# Shaping a nanobody to a DUF2513 protein from Paracoccus

How do you grip a surface that is both acidic and greasy? On this DUF2513 domain-containing protein from Paracoccus, loops rich in aspartate, glutamate and histidine border strands bearing hydrophobic side chains. A binder has to cover the oily parts without stranding the charges. Every structure and binding outcome here is computed, and none is measured.

The target: MKLDLDLIRDILLWIEENQSIAHDDIHDIELPGHNDHEVAYHVARLAKAGFVDATLQRVGGTDPGEIFLLYSIHAIEWPGHDLLEHLRDKTAMERAKGLLKAAGVKTLTELFKALQAEGADRLRLYLGGEI

The starting nanobody: QVKLEESGGGSVQTGGSLRLTCAASGRNLGAKLYGWFRQAPGKEREFVSGIEVKSDFTGYADSVKGRFTISRDNAKNTVDLQMNSLKPEDTAIYYCAAFGPRISRGAGELKMYWGQGTQVTVSS

The two are predicted to dock like this:
């Protein structure tokens, strides 16, 4: 299953909007155009990369196409909040999608690192353009 | 508590068909996923097919793909497994299972319910 950055943003937005002060676990994210299997897969990728704190359970065989994932999301981690800010608006999302197509960017962790580095370069260029 | 009862097992010749039915009952069924598993003599229990409750997304083990079809009827609370082109290798006890939704941080374990199983025997 391909990494879908629009889905990643929408999952993080869902958690941001629906996480209560009472610390209710989230296990029922519903997003138009995506089935529960797609959502669970992306939650698992977010959790593995340290962007969310979630408990996951696998059901099925050993082949990737046979696996169903169930999840309970406990919180967004601090890097997850930062990742969301790099995806939140249309311009940021377009930049992130461009970086995901680049050679050497295969994971959410690598994408996040590239997003941070590009932001720093843009700031240096802005500050260094005194001529 | 969820109760699962399988039916439709039996004996059939190679190339034959059987339809298994799993009737789910009990207070607050709550399951996110239903599945069929099987266990042949001397082997571990293995996944056969699954269906997500909300999306009706289905998955199959490679060994049964194209021959078996999982479906469910929400009004009857049943999950069926249509088994076509049966082979001797399909001989096993078939179990229905229900999973989720709750995974507690402290427990770390998925809530699972299993049926008693139904025997399927495929002769040469």
């Amino acid at each position: 299953m391909k990494l879908d950055l629009d889905l990643i943003r929408d999952i993080l937005l869902w958690i941001e909007e629906n996480q209560s002060i009472a610390h209710d676990d989230i296990h029922d994210i519903e997003l138009p155009g995506h089935n529960d299997h797609e959502v669970a897969y992306h939650v698992a990728r977010l959790a593995k990369a340290g962007f969310v704190d979630a408990t996951l359970q696998r059901v099925g065989g050993t082949d990737p196409g046979e696996i169903f994932l169930l999840y309970s999301i406990h919180a967004i981690e601090w890097p997850g909040h930062d990742l969301l800010e790099h995806l939140r608006d249309k311009t940021a999302m377009e930049r992130a999608k461009g970086l995901l197509k680049a050679a050497g960017v295969k994971t959410l962790t690598e994408l996040f690192k590239a997003l941070q580095a590009e932001g720093a370069d843009r700031l240096r260029l802005y500050l260094g353009g005194e001529i | 508590q969820v109760k699962l009862e399988e039916s439709g097992g039996g004996s059939v010749q190679t190339g034959g068909s059987l339809r298994l039915t799993c009737a789910a009952s009990g207070r607050n069924l709550g399951a996110k996923l239903y599945g069929w598993f099987r266990q042949a003599p001397g082997k571990e229990r293995e996944f056969v097919s699954g269906i997500e409750v909300k999306s009706d997304f289905t998955g199959y083990a490679d060994s049964v793909k194209g021959r078996f079809t999982i479906s469910r009827d929400n009004a009857k609370n049943t999950v069926d497994l249509q088994m076509n082109s049966l082979k001797p290798e399909d001989t096993a006890i078939y179990y229905c299972a229900a999973f989720g939704p709750r995974i507690s941080r402290g427990a770390g374990e998925l809530k699972m319910y299993w049926g008693q199983g139904t025997q399927v025997t495929v002769s040469s």

Numbering is sequential along each chain and follows no antibody scheme. At the outset, the binder's CDR1 touches the target's H27, V59, F68 and L70. CDR2 faces target residues E30, D36, H37 and F68, while CDR3 reaches H27 and the strands. Each variant is compared with the parent, the best design so far, and all changes are in the binder.

1. Does G50T/F57E compromise predicted binding? It does, and the parent stays. The binder's F57 rests against the target's H37 and F68, which G50 only grazes, but the variant has no reliable pose. A carboxylate probably suits that aromatic patch poorly, though the added bulk at 50 could also matter.

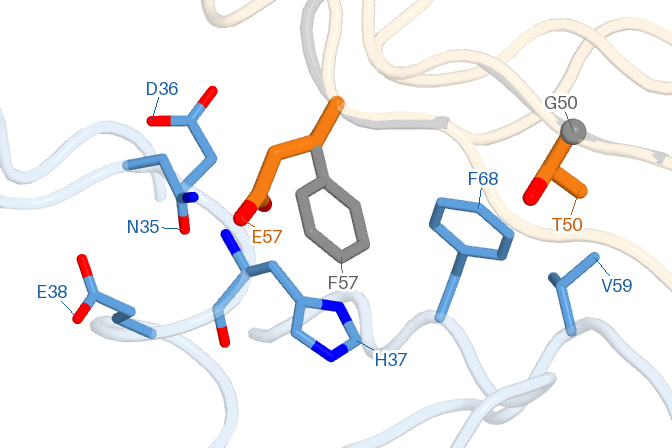
G50T/F57E laid onto the parent's pose near H37, V59 and F68, with old side chains gray, new ones orange and target residues blue. The close-ups each come from a single predicted structure, whose polar contacts are dashed; the text counts only contacts that most of the models share.

2. Should we expect K54R/S55D to leave binding intact, or change it? Change it for the better, the prediction says, and this becomes the parent. The binder's K54 forms a salt bridge with target E30, whereas R54 pairs with D36 and hydrogen-bonds to the H34 backbone. At binder position 55, serine hardly reaches the target, while aspartate lies against N35 and bonds to the D36 backbone. Together they seem to hold this loop more fully.

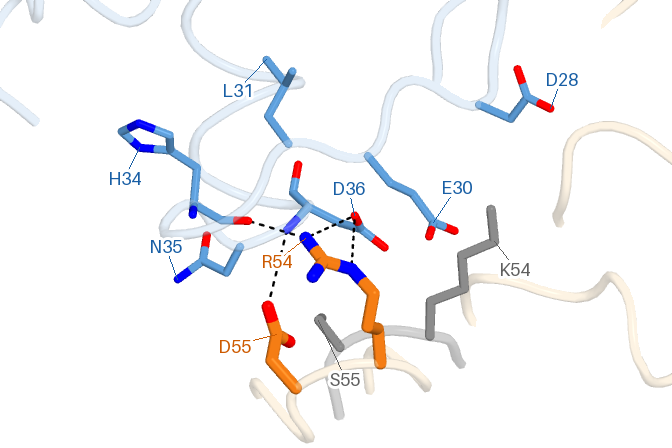
K54R/S55D beside target residues E30, H34, N35 and D36.

3. Before E52S/G59Y goes on an order sheet, does it look harmful? Yes, predicted binding suffers, so we keep the parent. The binder's E52 touches target H37 and F68 and bonds to the H37 backbone, while serine makes no lasting contact. Y59 reaches both rings, unlike the glycine it replaces, but the binder's F57 loses F68. The new tyrosine may be competing for an occupied surface.

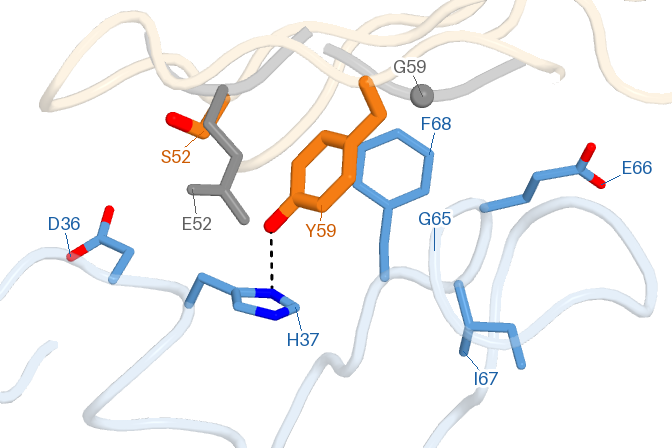
E52S/G59Y near target residues D36, H37 and F68.

4. Does F57Y/G108V enhance modelled binding? Yes, and both changes are carried forward. Y57 covers the target's H37 and F68, as phenylalanine does. V108 keeps glycine's backbone bond to target S72, adds another to D25, and nestles against D25, H27 and S72. The binder's G106 also gains a backbone bond with D25. The new contacts suggest a better seated CDR3, although neither change is tested alone.

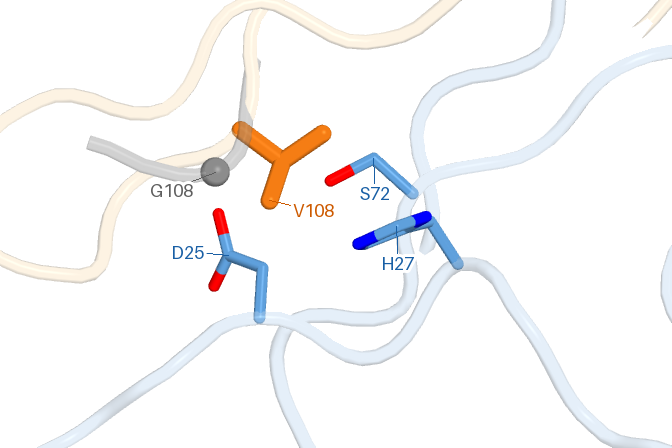
G108V among target residues D25, H27 and S72.

5. True or false: D55Y/V108S is predicted to bind less tightly than the parent. True, by a wide margin, and it is dropped. Y55 leans on the target's H34 and N35 but lacks aspartate's bond to the D36 backbone, and the binder's R54 loses its bond to H34. S108 bonds to target S72 but gives up valine's hold on D25 and H27. Both loops appear to loosen.

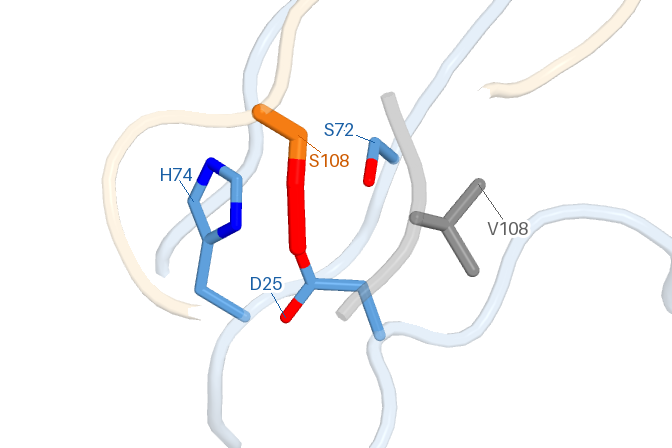
V108S near target residues D25, S72 and H74, with the old binder laid onto the new pose.

6. Does L33Q/G106D reduce computed binding? Yes, sharply, so the parent stands. The binder's L33 spans target V59 and F68, while the polar Q33 keeps only F68. D106 loses glycine's backbone bond to target D25, and nearby V108 lets go of D25 too. Putting one aspartate near another plausibly pushes CDR3 away.

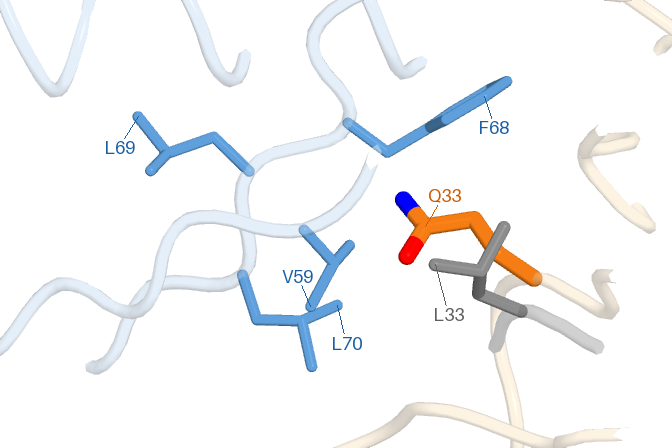
L33Q beside target residues V59, F68 and L70.

7. Is Y57G/P101I predicted to compromise binding? Yes, severely, and it is set aside. In the parent, Y57 covers target H37 and F68, and P101 touches H27. The variant finds no dependable pose. Removing the ring probably leaves a gap, and replacing proline may relax the shape of CDR3.

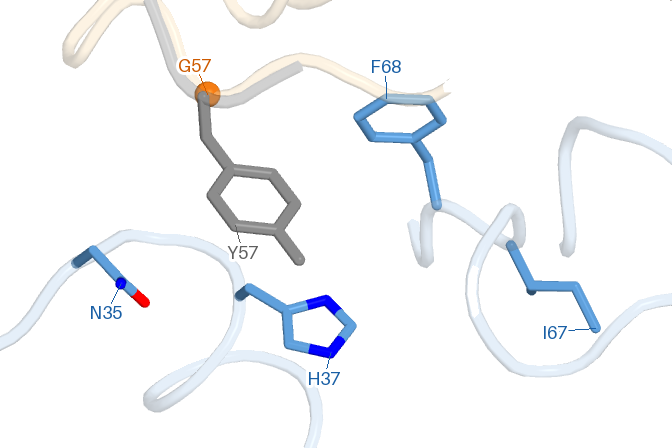
Y57G near target residues H37 and F68.

8. Should we expect E52F/L110F to preserve binding, or shift it? Shift it, with a large predicted gain that makes this the parent. The binder's E52 sits close to the like charge of target D36. F52 gives up a bond to the H37 backbone but still touches D36, H37 and F68, presumably without that repulsion. L110 lies along target L56, Q57, L70 and Y71, whereas F110 settles on H27 and L70. The binder's K32 and L33 also pick up L70. Either ring, or both, could account for the gain.

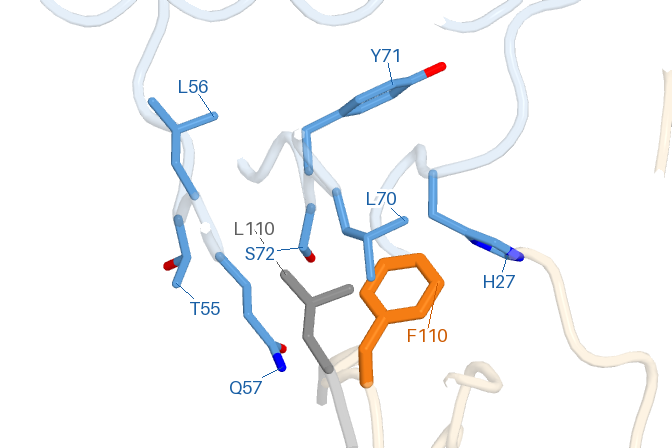
L110F among target residues H27, Q57, L70 and Y71.

9. If we were ordering F52Y/F110T, should we worry about binding? Yes, it is predicted to weaken, and the parent remains. Y52 keeps phenylalanine's contacts and adds a bond to the target's L69 backbone. T110 bonds to target Q57 and keeps L70 but leaves H27. The binder's R102 gains a salt bridge with target D25, while G106 and V108 lose their bonds to it. The new polar contacts apparently fail to repay the disturbance to CDR3.

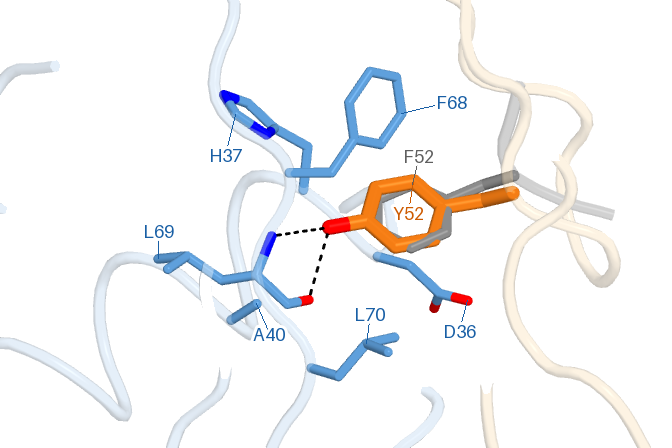
F52Y near target residues D36, H37, F68 and L69.

10. Does R54L/D55Y enhance predicted binding? No, it greatly reduces it, and neither change is kept. The binder's R54 and D55 bond to the target backbone at H34 and D36, and R54 also pairs with the D36 carboxylate. With leucine and tyrosine, no convincing pose emerges. Bulk seems a poor substitute for polar partners on this acidic loop.

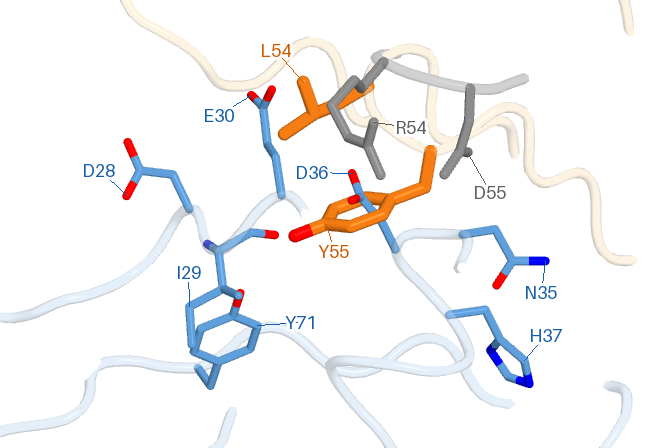
R54L/D55Y laid onto the parent's pose near target residues E30, N35 and D36.

11. True or false: R54A/D55R binds less tightly than the parent in the model. True, far less tightly, so it is discarded. A54 only brushes target E30 and D36. R55 takes over the bond to the H34 backbone and touches N35, but replaces neither the salt bridge nor the backbone bond at D36. Placement of the positive charge seems to matter, even on an acidic surface.

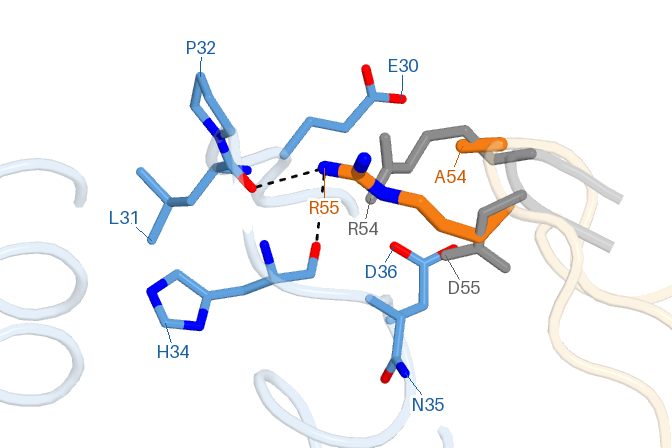
R54A/D55R beside target residues E30, H34, N35 and D36.

12. Does G50D/F110A reduce predicted binding? Yes, heavily, leaving the parent in place. No trustworthy pose remains to inspect. Alanine is probably too small to cover target H27 and L70 as F110 does, and D50 may force a charge against target F68, which glycine just skims.

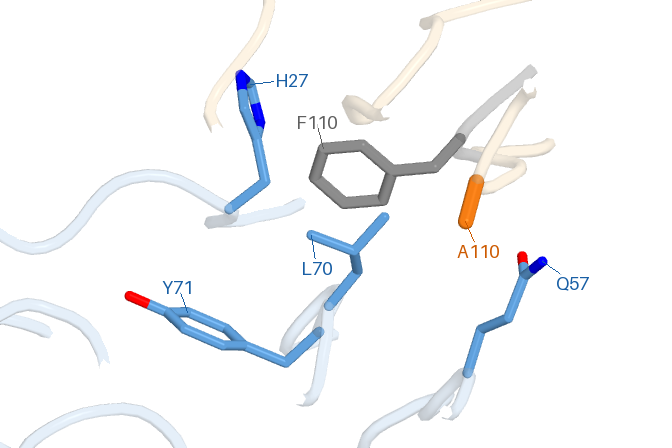
F110A near target residues H27 and L70.

13. Does D55G/T58K compromise binding in the prediction? It does, so we stay with the parent. G55 loses aspartate's contacts with target N35 and D36, including the backbone bond. Binder position 58 hardly touches target F68 as either threonine or lysine. That points to the missing aspartate, without proving it responsible.

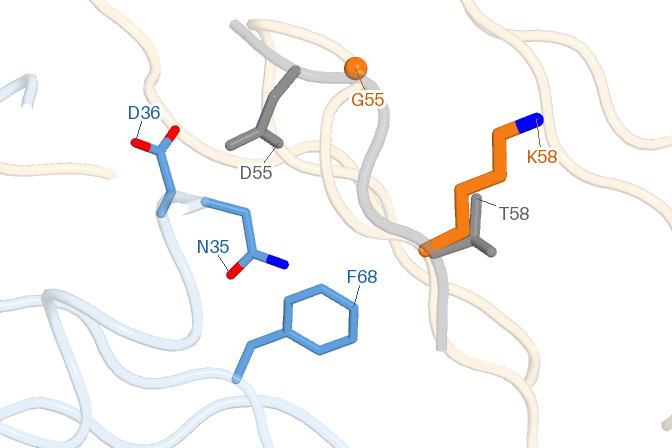
D55G/T58K near target residues N35, D36 and F68.

14. Should we expect L33Q/Y57L to leave binding intact, or alter it? Alter it, much for the worse by prediction, and it goes no further. The parent's L33 touches target V59, F68 and L70, while Y57 rests on H37 and F68 and now also bonds to H37. The variant has no settled pose, perhaps because both changes weaken the cover over F68.

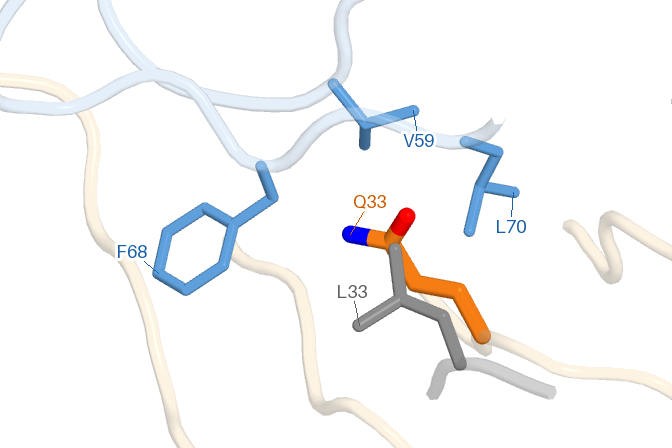
L33Q among target residues V59, F68 and L70.

15. Before ordering L33P/F52Q, should we expect it to hurt? Yes, predicted binding suffers badly, and the parent is retained. The binder's L33 and F52 both touch target F68, and their replacements yield no credible pose. Proline may distort CDR1, while glutamine lacks a ring to lay against the target's H37 and F68.

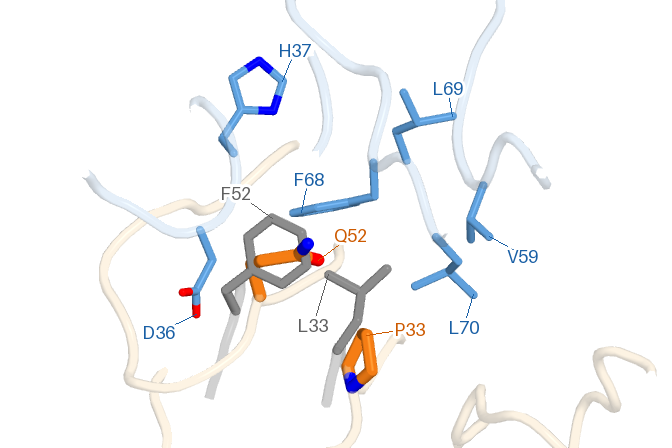
L33P/F52Q near target residues H37, V59, F68 and L70.

16. Does G50Y/P101K enhance computed binding? No, it falls steeply, and the parent holds. Y50 presses on target F68, which glycine scarcely meets. K101 keeps proline's contact with target H27, adding a hydrogen bond there and a salt bridge to D28. However, the binder's Y57 loses F68 and its bond to H37, and R54 loses its bond to H34. Crowding of CDR2 by the new ring is a plausible cause.

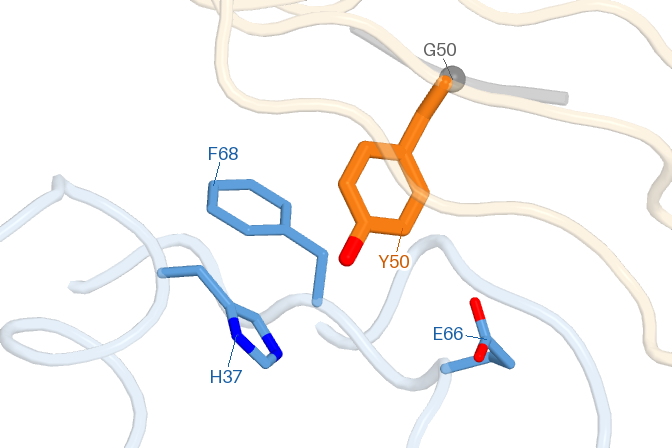
G50Y near target residues H37, E66 and F68.

The best design overall is variant 8, which carries E52F/K54R/S55D/F57Y/G108V/L110F. It is predicted to bind far better than the start, with a confidently modelled interface.

Its sequence: QVKLEESGGGSVQTGGSLRLTCAASGRNLGAKLYGWFRQAPGKEREFVSGIFVRDDYTGYADSVKGRFTISRDNAKNTVDLQMNSLKPEDTAIYYCAAFGPRISRGAVEFKMYWGQGTQVTVSS

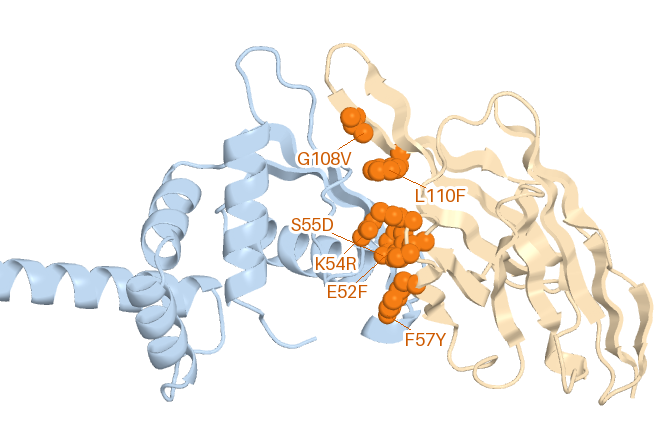
The final complex, with the target pale blue, the binder pale orange and side chains that differ from the start as orange spheres.

So what does this target want? Because the changes come in pairs, each preference is an inference. Around the target's H37 and F68, the predictions favor aromatic rings at binder positions 52 and 57, with phenylalanine and tyrosine in the best design. They favor a hydrophobic leucine at 33 over target V59, F68 and L70, supported by the binder's unchanged F47 and F99.

On the target's acidic loop, they favor arginine at binder position 54 and aspartate at 55, which bond to the backbone at H34 and D36. That aspartate appears worthwhile despite the like charge of target D36. Around the target's D25, H27 and L70, they favor a CDR3 with proline at 101, glycine at 106, valine at 108 and phenylalanine at 110.

The predictions argue against enlarging the binder's G50, removing its interface rings, making position 33 polar or moving the arginine from 54 to 55. They also warn against chasing a new hydrogen bond or salt bridge at the cost of established packing and backbone bonds.